User: The target is a PAAR domain-containing protein from Burkholderiales.

Target sequence: MNRSICCDGDATSHGGRVIKVSGSMTIDGRRNARLGDWVSCPEHGDNQIVEACEMLDEDVPVVLHQCKTACGSFVTATGNLTSTE

Starting minibinder: MAKKKKKKRSLKEIKDAFAEELSKYNWSSIGSGELRRAFADLKKLVLYFVDEGYYLMSVLQVLLSAIEKEYADDPKARRRAKRMLRRLARELSQ

This is the structural model for those sequences.
């Protein structure tokens, strides 16, 4: 399906959030996450995003919706340009 | 993933391509004929990147970032370009 770019503050499937981002782009007021950026996890402690796509942000791959973290969670991107009304 | 990788593109490369297309038009004063042309041009460029293997929503978010950067000081142009982007997103998500 369509996978959105993940940004600062996006939730993880373990109840955590993207907490440290290094991206060069701002999307709707939030900076994008890249491979190796950090998430919090109530179950496992802070850990890194270990999956990303082939699009490069200053030579580092960009993180998309459902990319995995080291603790086994995945990031949920909240951006939606096709909002239903 | 359903879509195979085709090329490694930089975010800057994609964003710059959108900035160039946006610059062809004066968005603060754009008329209906020019708006129709702008929509077609941007749609073609979005689909070009999707055909290269990038996810549609990721490409559209790069376009959004380009719009926000290019028209940071022109709220009218920014609003009009963002409205066109949302129309593109709705059309292409069907």
């Amino acid at each position: 399906m369509n996978r959105s770019i993940c940004c600062d503050g996006d939730a993880t499937s373990h109840g955590g959030r993207v907490i440290k981002v290094s991206g060069s782009m701002t999307i709707d007021g939030r900076r994008n996450a890249r491979l190796g950026d950090w998430v919090s996890c109530p179950e496992h402690g802070d850990n890194q995003i270990v999956e990303a796509c082939e699009m490069l942000d200053e030579d580092v791959p960009v993180v998309l919706h459902q990319c995995k973290t080291a603790c086994g969670s995945f990031v949920t991107a909240t951006g939606n340009l096709t909002s239903t009304e | 993933m359903a879509k195979k990788k085709k090329k490694k593109r930089s975010l800057k490369e994609i964003k710059d391509a959108f900035a160039e297309e946006l610059s062809k038009y004066n968005w603060s004063s754009i008329g209906s004929g020019e708006l129709r042309r702008a929509f077609a041009d941007l749609k073609k460029l979005v689909l070009y990147f999707v055909d290269e293997g990038y996810y549609l929503m990721s490409v559209l978010q790069v376009l959004l970032s380009a719009i926000e950067k290019e028209y940071a000081d022109d709220p009218k142009a920014r609003r009009r370009a963002k409205r066109m982007l949302r129309r593109l997103a709705r059309e292409l998500s069907q």

Advisor: Every structure and binding outcome here is a prediction from a modeled interface, not a measurement.

User: The first step is p.Leu60Lys + p.Ser65Leu + p.Ala89Leu. Binder Leu60 and Ala89 touch target Leu81, while Ser65 meets target Met25 and hydrogen-bonds to Thr26's backbone. Is predicted binding tighter or looser than the start's?

Advisor: Far looser, so the start remains the incumbent. No reliable pose emerges. Charge beside Leu81 or a lost hydrogen bond could be responsible.

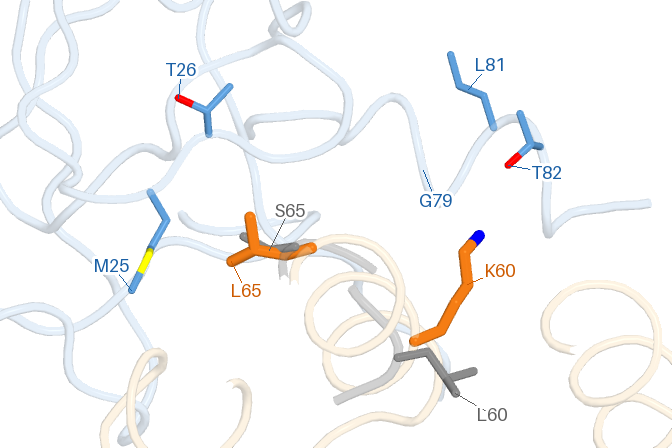
Binder p.Ser65Leu + p.Leu60Lys, old side chains gray and new orange, with target Met25, Thr26 and Leu81 in blue. Each close-up shows one of several predicted models, with close polar atoms joined by dashes; the text counts only contacts that most of the models share.

User: Binder Gln61 lies against target Ser4, Ile5 and Ile27, hydrogen-bonding to Ile5's backbone. Is p.Gln61Leu predicted to be better, worse or the same?

Advisor: Far worse, with no dependable placement. Leucine's side chain cannot form that bond, which may anchor the interface.

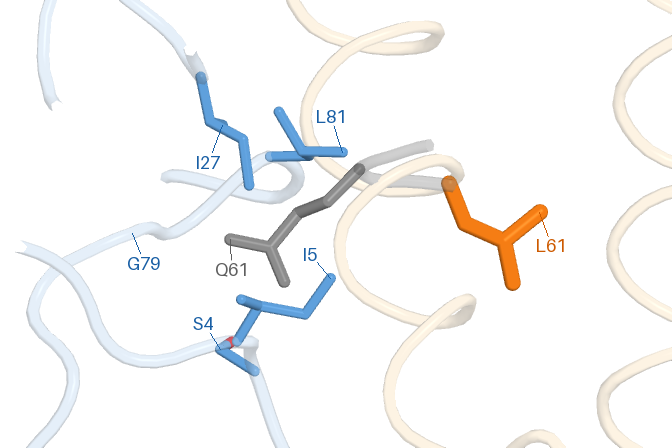
Binder p.Gln61Leu overlaid on the earlier pose, with target Ser4, Ile5 and Ile27.

User: Binder Asp16 has no steady contact, Met57 touches target Asn2, Ser4 and Leu81, and Ser58 touches target Ile5 and bonds to Arg3's backbone. Should p.Asp16Leu + p.Met57Arg + p.Ser58Ile raise or lower binding?

Advisor: Neither, by prediction, so the incumbent stays. Binder Leu16 remains unengaged, Arg57 touches target Ser4 and bonds to Thr78's backbone, and Ile58 meets target Ile5, Met55 and Leu64. Gains may offset losses.

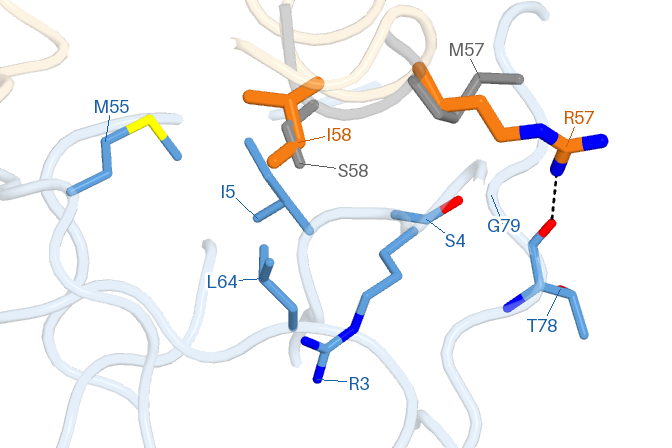
Binder p.Met57Arg + p.Ser58Ile with target Ser4, Ile5, Met55 and Thr78.

User: Binder Leu11 touches target Met25 and Asp57 and pairs backbones with Leu56. Does p.Leu11Met bind more tightly or loosely in the model?

Advisor: About as well, and it is not kept. Methionine retains those contacts and also reaches target Met55 and Val62, suggesting that either hydrophobic side chain fits.

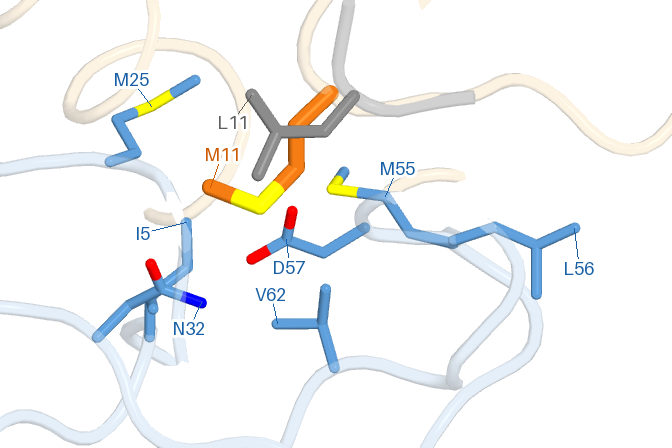
Binder p.Leu11Met with target Met25, Met55, Leu56 and Val62.

User: Next is p.Lys8Asn + p.Gln61Ile + p.Glu68Asp. Binder Lys8 grazes target Glu54, while Gln61 and Glu68 bond to the backbones of target Ile5 and Asp28, respectively. Is predicted binding tighter or looser?

Advisor: Far looser, without a trustworthy pose. Losing Gln61 could suffice, judging by p.Gln61Leu, though the changes are not separated here.

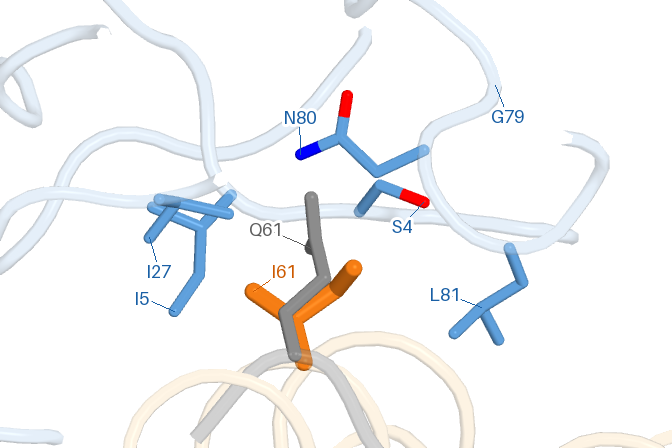
Binder p.Gln61Ile with target Ser4, Ile5 and Ile27.

User: Binder Ser65 touches target Met25 and bonds to Thr26's backbone. Is p.Ser65Gln expected to be better, worse or the same?

Advisor: Worse. Glutamine keeps the Met25 contact but loses the bond, probably because it is too long for such a close approach.

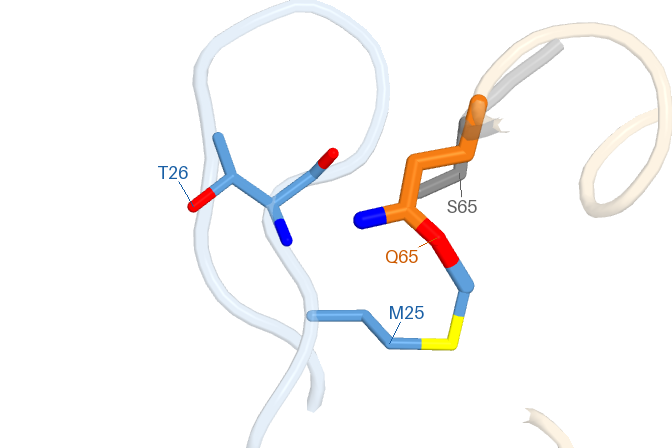
Binder p.Ser65Gln with target Met25 and Thr26.

User: Binder Lys82, in helix 4, only brushes target Asp28. Would p.Lys82Ile raise or lower predicted binding?

Advisor: Lower it sharply, leaving no reliable pose. So faint a contact does not explain a loss this large.

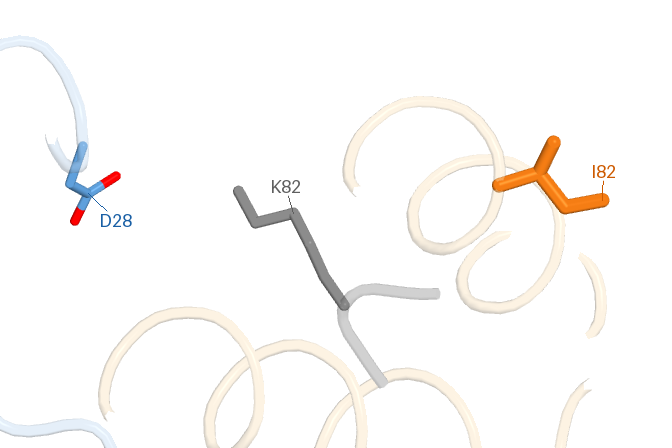
Binder p.Lys82Ile overlaid on the earlier pose, with target Asp28.

User: Binder Lys8 grazes target Glu54, Lys15 grazes target Met25, and Leu88 has no steady partner. Is p.Lys8Arg + p.Lys15Phe + p.Leu88Met modeled to bind more tightly or loosely?

Advisor: More tightly, and it becomes the incumbent. Binder Arg8 bonds to target Glu54's backbone and lies against Glu54 and Leu56. Binder Phe15 rests on target Met25, while Met88 stays unengaged. Arginine's reach and aromatic packing on methionine may both help, but neither is isolated.

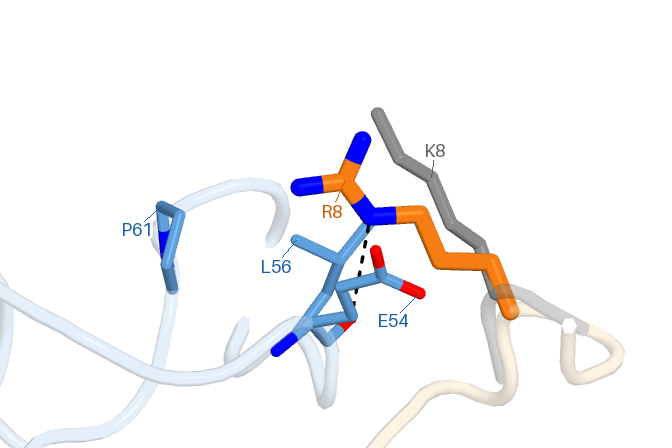
Binder p.Lys8Arg with target Glu54, Leu56 and Pro61.

User: Binder Lys6 touches target Glu54, Leu60 touches target Leu81, and Gln61 bonds to target Ile5. Against the new incumbent, is p.Lys6Thr + p.Leu60Pro + p.Gln61Lys predicted tighter or looser?

Advisor: Far looser, with no dependable placement. Proline may distort helix 3, compounding the loss of glutamine.

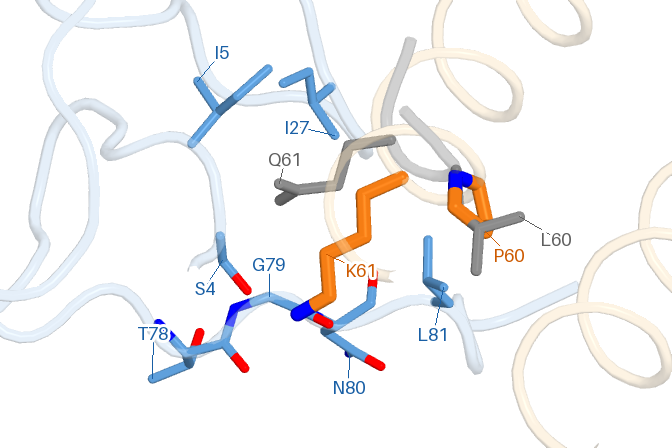
Binder p.Gln61Lys + p.Leu60Pro overlaid on the earlier pose, with target Ile5 and Leu81.

User: Binder Glu68 bonds to target Asp28's backbone despite their like charges. Is p.Glu68Trp computed to be better, worse or the same?

Advisor: Far worse. Tryptophan finds no lasting contact, although binder Lys82 gains a salt bridge to target Asp28. The backbone bond apparently outweighs the repulsion.

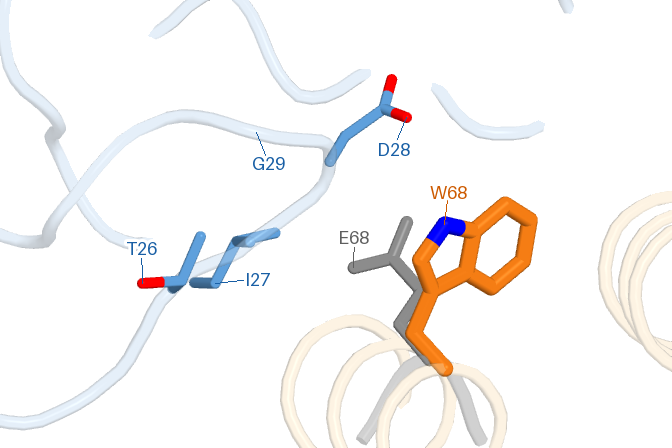
Binder p.Glu68Trp with target Ile27, Asp28 and Gly29.

User: Binder Tyr54 touches target Met55, Leu60 touches target Leu81, and Arg86 skims target Leu81, Thr82, Ser83 and Glu85. Should p.Tyr54Trp + p.Leu60Phe + p.Arg86Asn raise or lower binding?

Advisor: Predicted binding is about unchanged, so the incumbent stands. The new aromatics keep the same partners and binder Asn86 remains peripheral, suggesting room for larger rings without evident benefit.

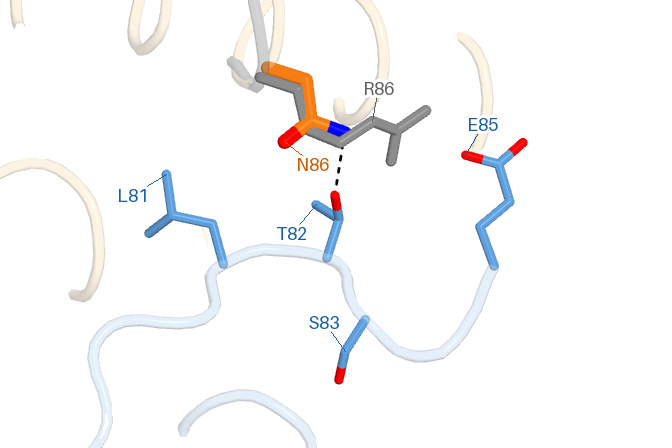
Binder p.Arg86Asn with target Leu81, Thr82, Ser83 and Glu85.

User: With p.Glu68His, the binder gives up the glutamate that bonds to target Asp28's backbone. Is modeled binding tighter or looser?

Advisor: Looser. Histidine only grazes Asp28, perhaps lacking the reach or geometry for that bond.

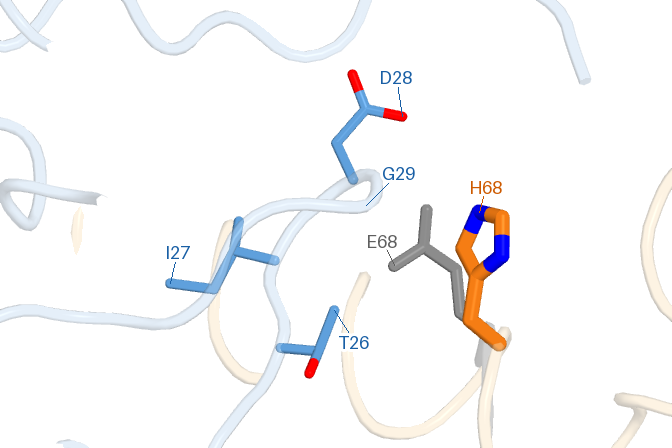
Binder p.Glu68His with target Ile27, Asp28 and Gly29.

User: Then p.Gln61Tyr replaces the glutamine nestled against target Ser4, Ile5 and Ile27. Is this a tighter or looser binder by prediction?

Advisor: Far looser, with no credible pose. Tyrosine can hydrogen-bond, but its ring probably cannot place the donor where glutamine does.

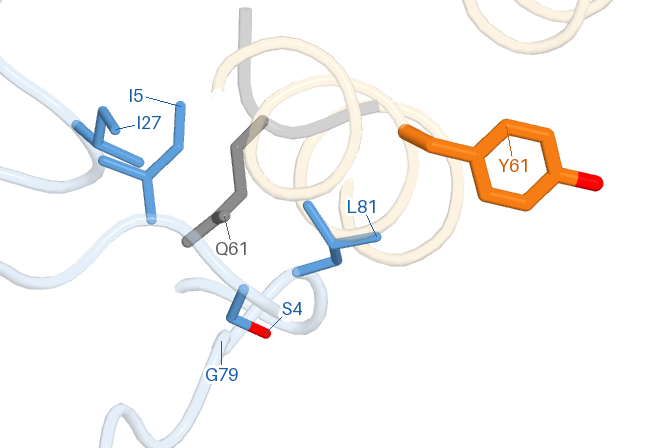
Binder p.Gln61Tyr overlaid on the earlier pose, with target Ser4, Ile5 and Ile27.

User: Binder Leu11 now touches target Met25, Met55 and Asp57 and pairs backbones with Leu56. Is p.Leu11Glu predicted better, worse or the same?

Advisor: Far worse. Glutamate keeps those contacts and adds a hydrogen bond to target Ser24, but sits near negatively charged Asp57. Repulsion and the cost of burying charge against methionines likely dominate.

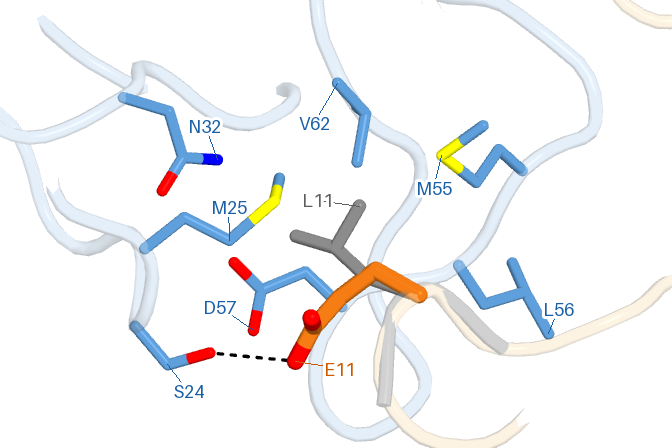
Binder p.Leu11Glu with target Ser24, Met25, Met55 and Asp57.

User: Binder Leu11 and Val62 share target Met25, while Met57 touches target Ser4 and Leu81 and bonds through its backbone to Asn2. Would p.Leu11Gln + p.Met57Gln + p.Val62Trp raise or lower expected binding?

Advisor: Lower it greatly, and no reliable pose remains. Lost hydrophobic packing or crowding by tryptophan could each contribute.

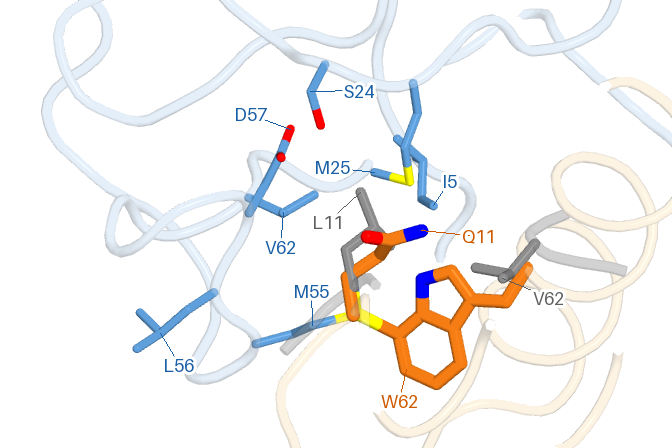
Binder p.Leu11Gln + p.Val62Trp with target Ile5, Met25 and Met55.

User: Binder Arg8 bonds to target Glu54's backbone, Arg9 pairs backbones with target Leu56, and Leu11 contacts target Met25, Met55 and Asp57. Does p.Arg8Lys + p.Arg9Tyr + p.Leu11Met bind more tightly or loosely in the model?

Advisor: About as well, so the incumbent stays. Binder Lys8 forms a salt bridge with target Glu54, Tyr9 merely skims target Met55 and Leu56, and Met11 adds target Val62. These exchanges may balance out.

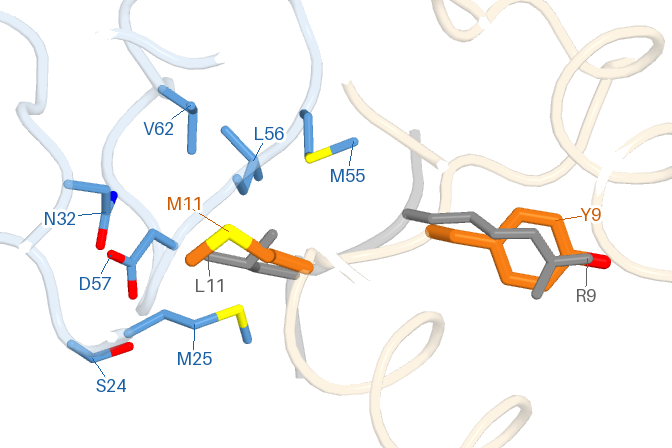
Binder p.Leu11Met + p.Arg9Tyr with target Met25, Met55, Leu56 and Val62.

User: The change p.Arg9Pro alters the binder loop residue whose backbone bonds to target Leu56. Is predicted binding tighter or looser?

Advisor: Tighter, and it becomes the incumbent. Proline makes no steady contact. Binder Arg8 loses its packing and backbone bond with target Glu54 but holds it by a salt bridge, and binder Lys82 gains one to target Glu85. The contacts do not clearly explain the gain; proline may stiffen the loop favorably.

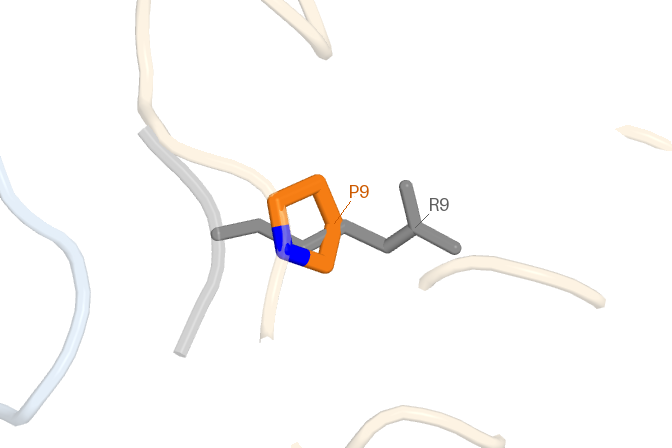
Close-up of binder p.Arg9Pro.

User: Which design is best overall?

Advisor: The one carrying p.Lys8Arg + p.Arg9Pro + p.Lys15Phe + p.Leu88Met, predicted to bind far better than the start, with a confidently modeled interface.

Final sequence: MAKKKKKRPSLKEIFDAFAEELSKYNWSSIGSGELRRAFADLKKLVLYFVDEGYYLMSVLQVLLSAIEKEYADDPKARRRAKRMLRRMARELSQ

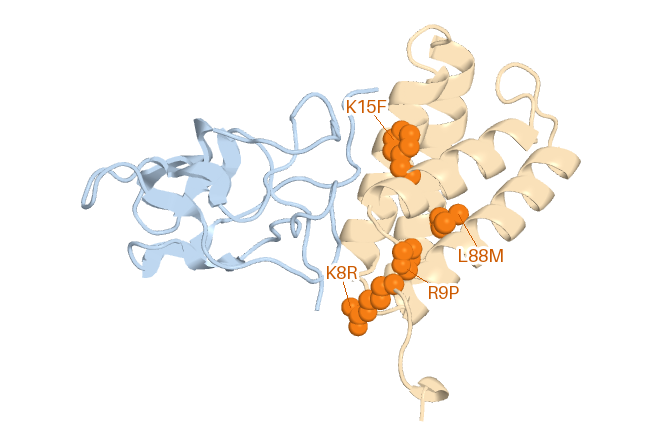
The final complex, target pale blue and binder pale orange, with changed side chains as orange spheres.

User: What does this target want from a binder?

Advisor: The predictions favor side chains on binder helix 3 that hydrogen-bond to the target's loop backbone: Gln61 to Ile5, small Ser65 to Thr26, and Glu68 to Asp28. Every variant replacing one of them fares worse.

They also favor hydrophobic cover, with leucine or methionine at binder position 11 against target Met25 and Met55, an aromatic at 54 against Met55, and leucine or phenylalanine at 60 against Leu81. Proline helps at binder position 9, whereas Arg8, Phe15 and Met88 are supported only as a group.

The predictions argue against negative charge at binder position 11, isoleucine in place of Lys82, and trading the hydrogen bonds at 61, 65 or 68 for bulk or hydrophobicity.